# Design review: a nanobody against a peptidoglycan binding-like domain

The target was a peptidoglycan binding-like domain-containing protein from Streptomycetaceae, possibly just one domain of it. Every structure and binding effect described here was computed rather than measured.

Target sequence: MANKWARTRAFWAGVVVASTTALLGGLASSPAQAYWPQDLATCKQAYGSEVYLAWDIPTVVLAKGSSGVCVRGLQDALLEAGAVRAEDQPGFVDGSFGPKTYNAVVAFQRRAGVTGGADGVVGRYTWHHLIATVGFE

Starting nanobody: EVQLVESGGGLVQAGGSLRLSCAASGFTFSTIYTGWYRQAPGKQRVVVASIFPGGRTRYPDSVKGRFTISRDNAKNTVYLQMNSLKPEDTAVYYCAKPSFDPEKKVHWGQGTQVTVSS

The predicted pose of the binder on its target:
Amino acid sequence: MANKWARTRAFWAGVVVASTTALLGGLASSPAQAYWPQDLATCKQAYGSEVYLAWDIPTVVLAKGSSGVCVRGLQDALLEAGAVRAEDQPGFVDGSFGPKTYNAVVAFQRRAGVTGGADGVVGRYTWHHLIATVGFE
Amino acid sequence: EVQLVESGGGLVQAGGSLRLSCAASGFTFSTIYTGWYRQAPGKQRVVVASIFPGGRTRYPDSVKGRFTISRDNAKNTVYLQMNSLKPEDTAVYYCAKPSFDPEKKVHWGQGTQVTVSS
């Protein structure tokens, strides 16, 4: 019980040094790590976005077998939405849309009542619900 | 009908504490982002605390360590505990959540005034 946080502190020491003259207006207080939607922002910049029902959402469609930065962005949002089982959370953001990501998407789609149902495919309706749910700008 | 009703504001001396409440009707807090925002006279509304459905919280440096957001799912209420208050914290405080309506992005509460005297 004595060292529950010791390993974590060692990792974070290195990260803090690498920051971040970046300064943040508004709230965000956002070094690159504090932009926890950074992968989502990179996804939108690289692969496109649209404003749909007041929210700026990715236009990419993701499904089981998808990979890359947009999958990382999806996985970040699923964690913040509370859609990921506790046992699946370690290492969840890996950029690979596998069974754990599929299960989290379906869980979110069911909970939110997403139009089109809980099919495990992340298109316009799922992106909108997810991004609005977590309040990612 | 979605409603957010803030309460708990008032006049307090510098160094004091207040707890604000945001009671919801027409939706459930546990499944959606909620933020506390404030607007001082002549300034823009800015976020001072956030809570995510997964339970993570975030704060700007100006209030970190002094303000705490929490959620009581049984009461469908979100709180803002404000400690070590300063005159600079004087503002109208709002709770807010994202909207799924095609015509608006954010549902705001009516606001509650907090005044911190020196």
């Amino acid at each position: 019980m004595a060292n529950k946080w010791a390993r974590t502190r060692a990792f974070w020491a290195g990260v803090v040094v690498a920051s971040t003259t970046a300064l943040l207006g508004g709230l965000a207080s956002s070094p690159a790590q504090a932009y926890w939607p950074q992968d989502l922002a990179t996804c939108k910049q690289a692969y496109g976005s649209e404003v749909y029902l007041a929210w700026d959402i990715p236009t990419v469609v993701l499904a089981k077998g998808s990979s890359g930065v947009c999958v990382r962005g999806l996985q970040d949002a699923l964690l913040e939405a509370g859609a990921v089982r506790a046992e699946d959370q370690p290492g969840f953001v890996d950029g690979s849309f596998g069974p754990k990501t599929y299960n989290a998407v379906v869980a979110f789609q069911r909970r939110a009542g997403v139009t089109g149902g809980a099919d495990g495919v992340v298109g316009r309706y799922t992106w909108h619900h997810l991004i609005a749910t977590v309040g990612f700008e | 009908e979605v409603q957010l009703v803030e309460s708990g504001g008032g006049l307090v001396q510098a160094g004091g504490s207040l707890r604000l409440s945001c009671a919801a009707s027409g939706f459930t807090f546990s499944t959606i982002y909620t933020g506390w925002y404030r607007q001082a006279p002549g300034k823009q509304r800015v976020v001072v605390a956030s809570i995510f459905p997964g339970g993570r919280t975030r704060y700007p440096d100006s209030v970190k360590g002094r303000f705490t957001i929490s959620r009581d799912n049984a009461k469908n209420t979100v709180y803002l505990q404000m400690n070590s208050l300063k005159p600079e914290d004087t503002a109208v405080y709002y709770c807010a959540k994202p909207s799924f309506d095609p015509e608006k992005k954010v549902h705001w509460g009516q606001g509650t005034q907090v005044t911190v005297s020196s």

Residues are numbered sequentially along each chain, not by an antibody scheme.

The starting design sat on the target with all three CDR loops. In CDR1, Ile32 rested on target Thr133, while Tyr33 made a backbone-to-backbone hydrogen bond with that residue and lay against Val134 and Gly135. CDR2 gathered around target Glu80, with Gly54 bonding to its backbone and Arg56 forming a salt bridge. Beside them, Phe52 covered target Glu80, Val134 and Phe136, and Pro53 met target Ala81. CDR3 spanned target Leu53, Trp55, His129, Ala132 and Glu137.

Each round edited the template, meaning the best design up to that point.

## The outer edges of CDR2 and CDR3

Round 1 made the edit R58K in CDR2, where the arginine only grazed target Ser29, Ala34 and Trp36. Against the target, it made for an essentially unchanged binder in the prediction, and the template stood. The pose shifted and Lys58 leaned on target Tyr35, suggesting that either long, positive side chain suited this edge.

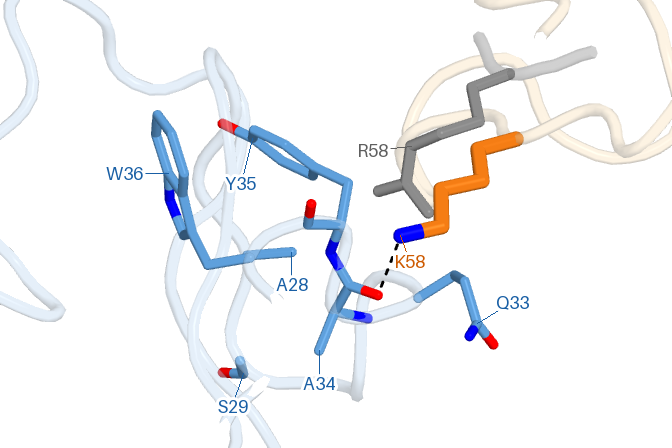
R58K near target Ala34, Tyr35 and Trp36, with the old side chain gray, the new one orange and target residues blue. Each close-up shows one of several predicted models, with close polar atoms joined by dashes; the text counts only contacts that most of the models share.

In round 2 the binder was altered by V106Y, at a CDR3 valine with no lasting target contact. Its predicted grip was thereby tightened, and the variant became the template. In an adjusted pose, Tyr106 lay against target Trp55 and hydrogen-bonded to Glu137. The ring and its hydroxyl probably crossed a gap that valine was too short to span.

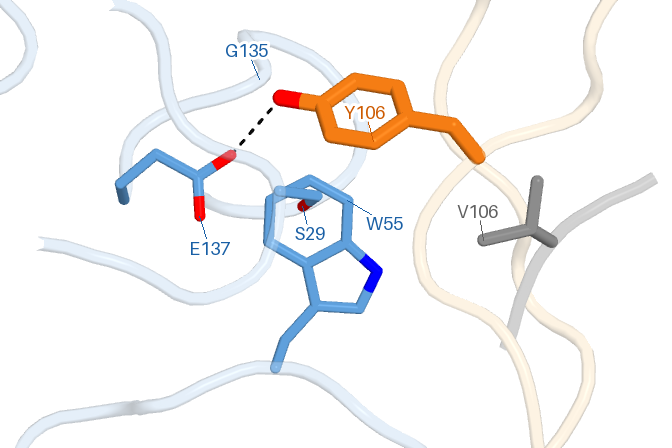
V106Y with target Trp55, Gly135 and Glu137.

## The Ala81 contact and the Trp55 patch

Round 3 combined F52Y and P53D in CDR2, where Phe52 touched target Glu80 and Phe136, and Pro53 touched Ala81. In this variant, modelled recognition of the target was far poorer. The binder moved, though Tyr52 kept the same partners. Asp53 stayed on target Ala81, adding a backbone hydrogen bond with Glu80 and a salt bridge with Arg111. These contacts did not explain the loss; giving up proline's rigidity may have contributed.

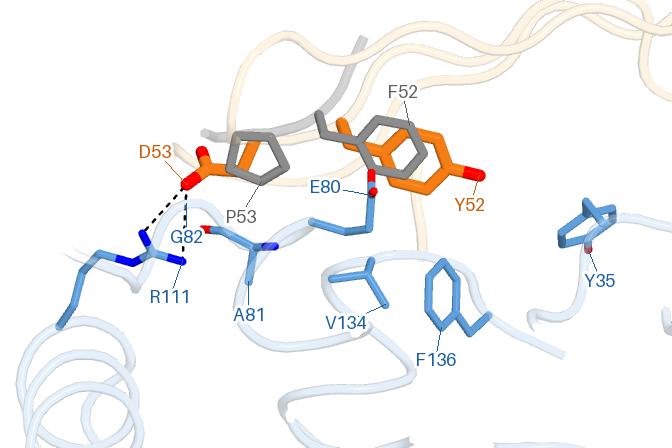
F52Y and P53D with target Glu80, Ala81, Arg111 and Phe136.

Round 4 tried K105Q in CDR3, where the lysine lay along target Ala54, Trp55 and Glu137, forming a salt bridge with the last. As I read the prediction, it was a non-event for binding, and it was not kept. After a shift in pose, Gln105 still touched target Trp55 and Glu137 and hydrogen-bonded to the Ala54 backbone, perhaps offsetting the lost charge pair.

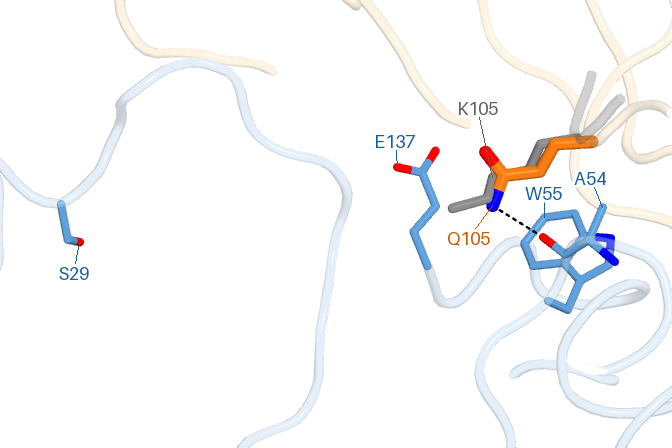
K105Q with target Ala54, Trp55 and Glu137.

Round 5 paired P98W with Y106E in CDR3. Pro98 had nestled against target Trp55 and Ala132, and Tyr106 had engaged Trp55 and Glu137. Compared with the template, the pair produced far looser predicted binding. No reliable pose emerged. A bulky tryptophan may not have fitted, or the glutamate may have been repelled by target Glu137.

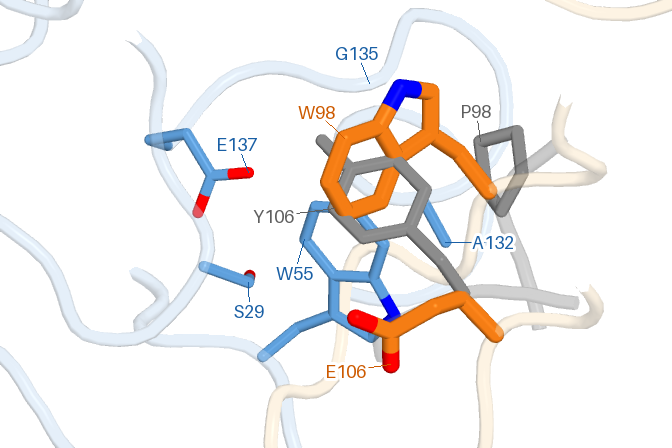
P98W and Y106E laid onto the earlier design's pose, with target Trp55, Ala132 and Glu137.

Round 6 made the single edit P53Y, replacing the proline that rested on target Ala81. This form was predicted to perform far worse than the template. Tyr53 reached target Ala81, Thr133 and Val134 and hydrogen-bonded to Arg111 and the Ala81 backbone. As the pose moved, binder Phe52 picked up Gly135, but binder Tyr33 left Val134 and binder Ser99 lost its backbone bond to Trp55. Making room for the ring apparently unseated the other loops.

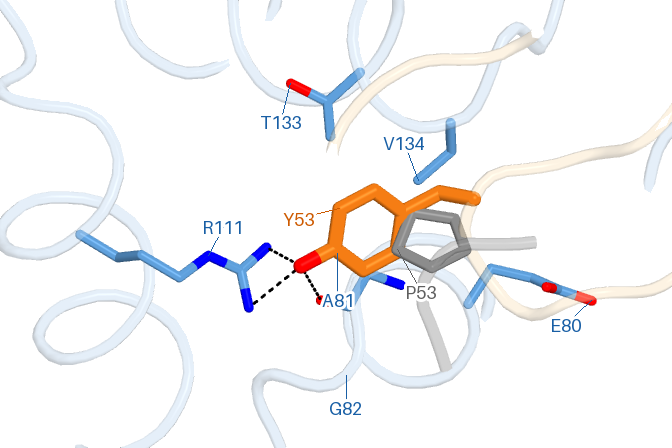
P53Y with target Ala81, Arg111, Thr133 and Val134.

## Around Arg111, Glu80 and Glu137

Round 7 joined T31L in CDR1 with R56S in CDR2. Thr31 had only skimmed target Arg111 and Thr133, while Arg56 had lain against Glu80 in a salt bridge. The edits made for a better predicted binder, and both entered the template. In the new pose, Leu31 leaned on target Arg111, Ser56 hydrogen-bonded to target Glu80, and binder Arg58 took over the salt bridge. The small serine may have let that arginine in, though neither edit was tested alone.

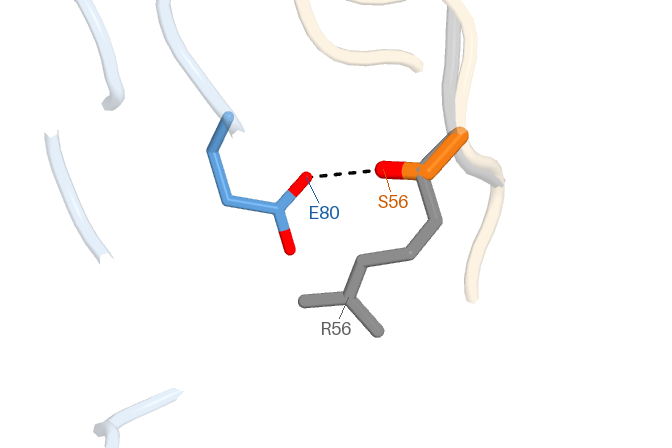
R56S beside target Glu80, with the old binder laid onto the new pose.

Round 8 altered the binder by P53Q and P102G, removing prolines that met target Ala81 from CDR2 and target Leu53 from CDR3. Its computed grip was greatly loosened. Gln53 still touched Ala81, but Gly102 scarcely reached target Leu53 or Ala54. The shifted pose brought binder Phe100 onto Thr133 and took binder Leu31 off Arg111. Either loop may have become too flexible.

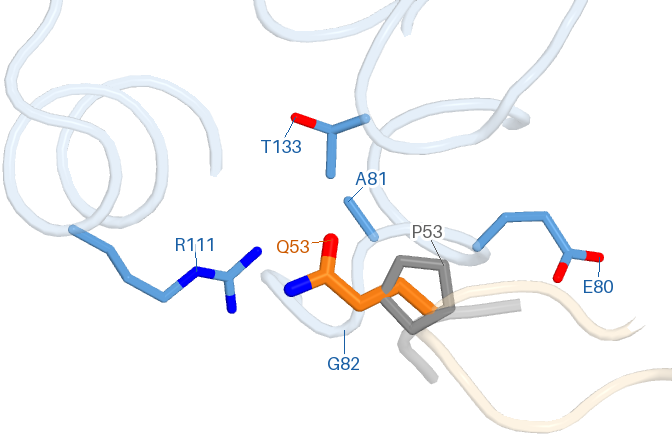
P53Q with target Glu80, Ala81 and Arg111.

Round 9 introduced S50R, at a CDR2 serine with no regular target partner, and Y106P, at the tyrosine engaging target Trp55 and Glu137. Predicted recognition was much poorer in this variant, which could not be placed with confidence. Proline removed the ring and may have distorted the backbone, while arginine may have crowded the base of CDR2.

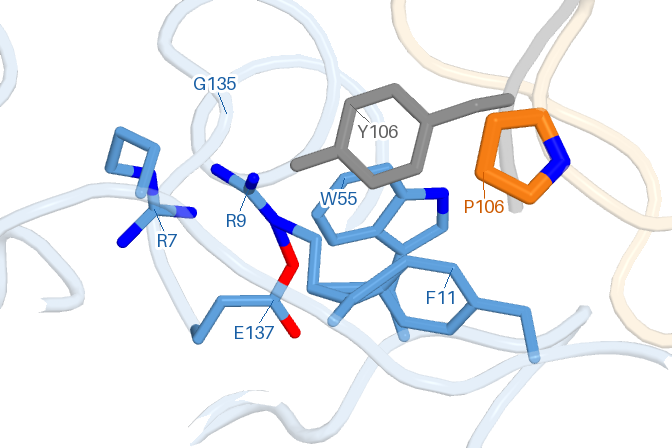
Y106P laid onto the earlier design's pose, with target Trp55, Gly135 and Glu137.

Round 10 combined P53S, at the contact with target Ala81, and K105E, at the lysine that touched target Trp55 and paired with Glu137. I read the computed result as a large loss for binding. There was no dependable pose to inspect, but a slacker CDR2 and a negative charge facing Glu137 were both plausible causes.

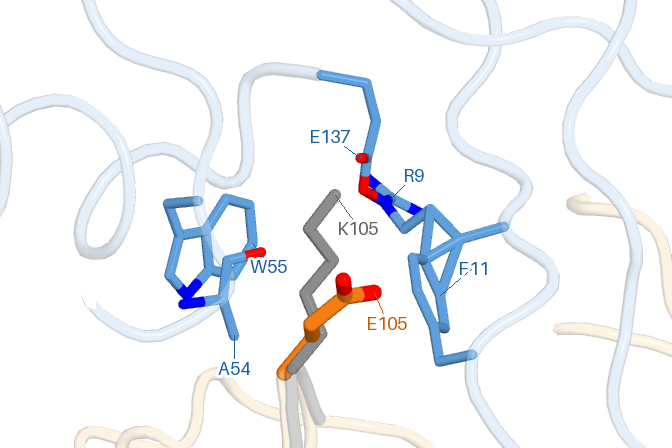
K105E laid onto the earlier design's pose, with target Ala54, Trp55 and Glu137.

Round 11 brought F29V in CDR1 and G54S in CDR2. Phe29 had no consistent target contact, and Gly54 shared a backbone hydrogen bond with target Glu80. Compared with the template, the pair produced tighter modelled binding, and both were carried forward. The pose shifted, with Val29 still off the interface. Ser54 kept the backbone bond, nestled against Glu80 and hydrogen-bonded to it by its side chain. That was a likely source of the gain, although an indirect effect of Val29 could not be excluded.

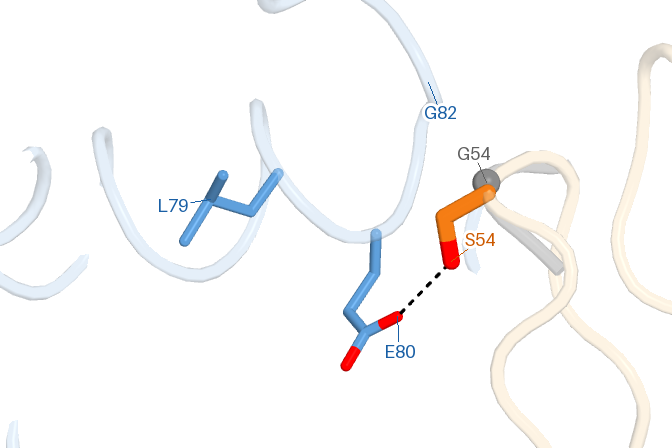
G54S with target Leu79, Glu80 and Gly82.

Round 12 applied S54D to the serine now bonded to target Glu80. This form performed worse than the template in the prediction. In an altered pose, Asp54 retained the backbone bond and touched target Leu79 and Glu80, but the side-chain bond was gone. Replacing a hydrogen-bond donor with a carboxylate close to Glu80 probably brought repulsion.

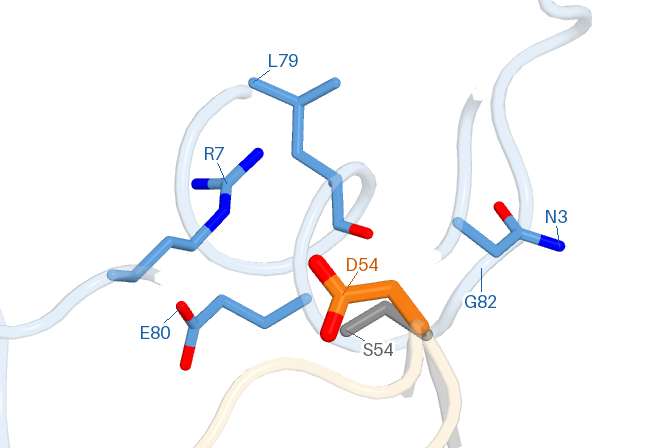
S54D with target Leu79, Glu80 and Gly82.

Round 13 made the edit L31V, shortening the leucine that leaned on target Arg111. This made for a binder of about the same predicted strength, and leucine stayed. Val31 only brushed target Arg111 and Thr133, so the leucine's contact seemed to be worth little.

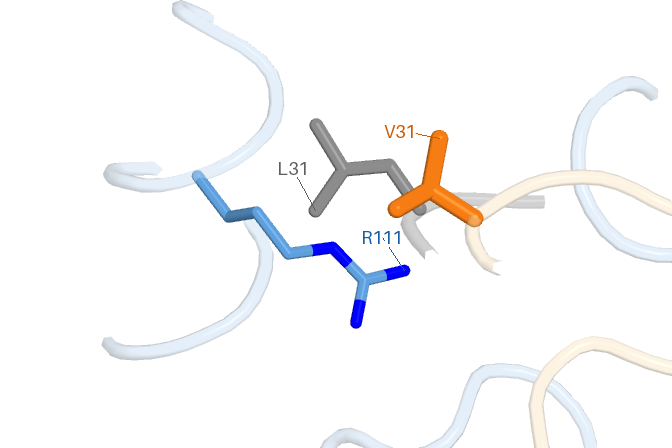
L31V beside target Arg111.

## The binder's aromatic side chains

Round 14 altered CDR2 by S50I and F52V. Ser50 had no settled contact, whereas Phe52 covered target Glu80, Val134 and Phe136. The modelled grip was loosened. The binder repositioned so that both new residues touched target Trp36, and Val52 kept Glu80 and Val134 but not Phe136. Those new contacts may not have repaid the loss of the ring, though the edits were not separated.

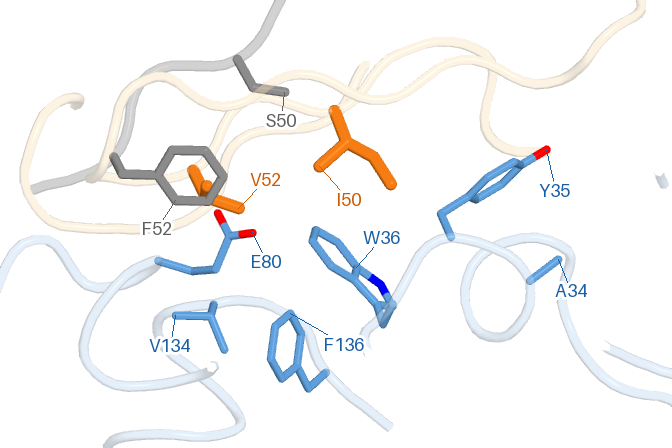
S50I and F52V with target Trp36, Glu80, Val134 and Phe136.

Round 15 paired K105E with Y106V. Lys105 had touched target Ala54 and Trp55 and bridged to Glu137, while Tyr106 by now rested on Trp55 alone. In this variant, predicted recognition was poorer. The pose changed, leaving Glu105 with only glancing contacts and Val106 against target Trp5, near the N terminus. Losing the salt bridge, the ring on Trp55, or both was the likely cause.

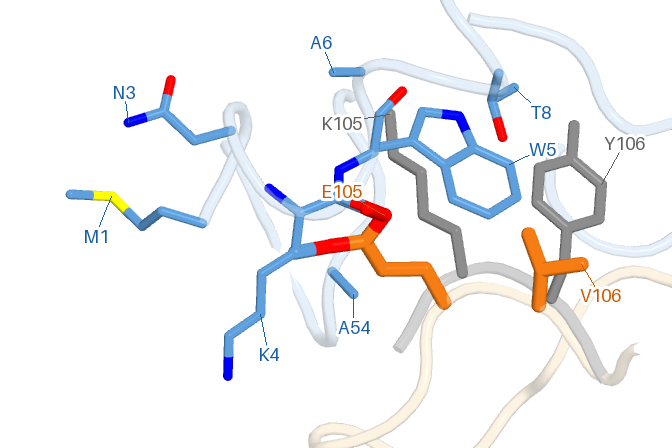
K105E and Y106V with target Trp5, Ala6 and Ala54, the old binder laid onto the new pose.

Round 16 made the edits L31W and Y33N in CDR1. Leu31 had met target Arg111, and Tyr33 had bonded to the Thr133 backbone while covering Val134 and Gly135. To my eye, the prediction showed a loss for binding. In a shifted pose, Trp31 still met Arg111. Asn33 held on to target Thr133 and Val134 and added a hydrogen bond to the Val134 backbone, but no longer reached Gly135. Reduced coverage there, or the bulk of Trp31, may have been responsible.

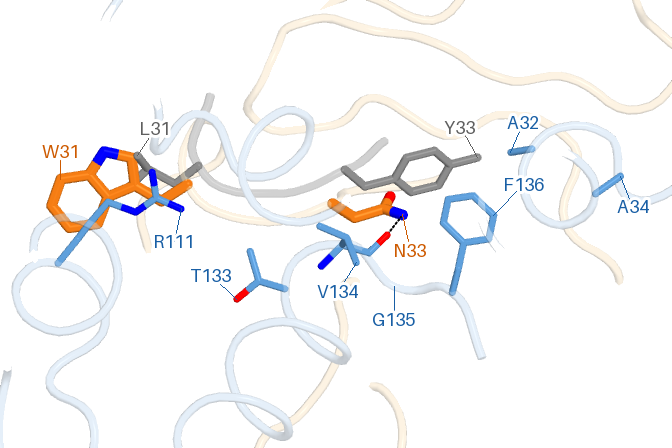
L31W and Y33N with target Arg111, Thr133, Val134 and Gly135.

Round 17 tested F52Y alone, at the ring lying on target Glu80, Val134 and Phe136. This form was predicted to perform on a par with the template, which was retained. Tyr52 kept the same partners despite a shift in pose, so the hydroxyl appeared to be tolerated. Although the template had since changed, this pointed to P53D as the main liability in round 3.

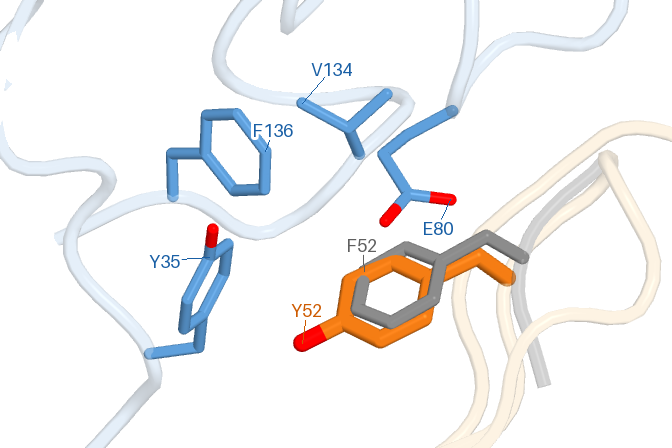
F52Y with target Tyr35, Glu80, Val134 and Phe136.

## The interface as a whole

The round 11 variant ranked highest, carrying F29V, T31L, G54S, R56S and V106Y. It was predicted to bind far better than the starting design, with a confidently modelled interface.

Final sequence: EVQLVESGGGLVQAGGSLRLSCAASGFTVSLIYTGWYRQAPGKQRVVVASIFPSGSTRYPDSVKGRFTISRDNAKNTVYLQMNSLKPEDTAVYYCAKPSFDPEKKYHWGQGTQVTVSS

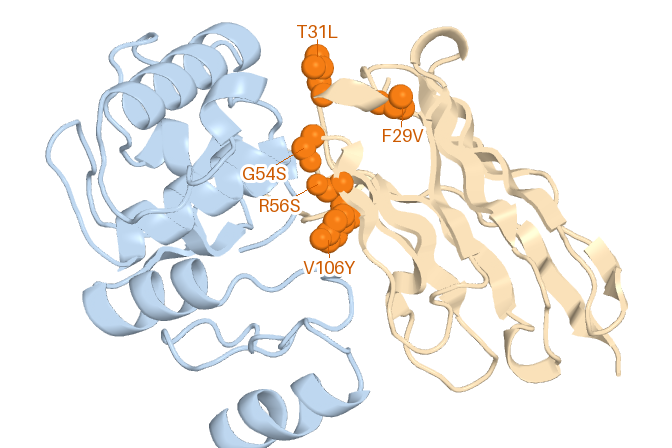
The final complex, with the target pale blue, the binder pale orange and side chains that differ from the start as orange spheres.

Around target Glu80, the predictions favored small hydrogen-bond donors at binder positions 54 and 56, with Arg58 supplying the salt bridge, an aromatic ring at 52 and proline at 53. At target Trp55 they favored tyrosine at binder position 106, alongside Pro98 and either lysine or glutamine at 105. The best design also kept Tyr33 along target Thr133 to Gly135, Phe100 on the helix bearing His129, and Pro102 on Leu53, although their separate contributions were not established. Binder position 31 accepted leucine or valine.

The predictions disfavored every variant lacking binder Pro53, even those that gained contacts. They also argued against an acidic side chain at binder position 54, next to target Glu80. Paired edits gave less direct warnings against acids at 105 or 106, near target Glu137, and against trading the rings at 33, 52 or 106 for smaller side chains.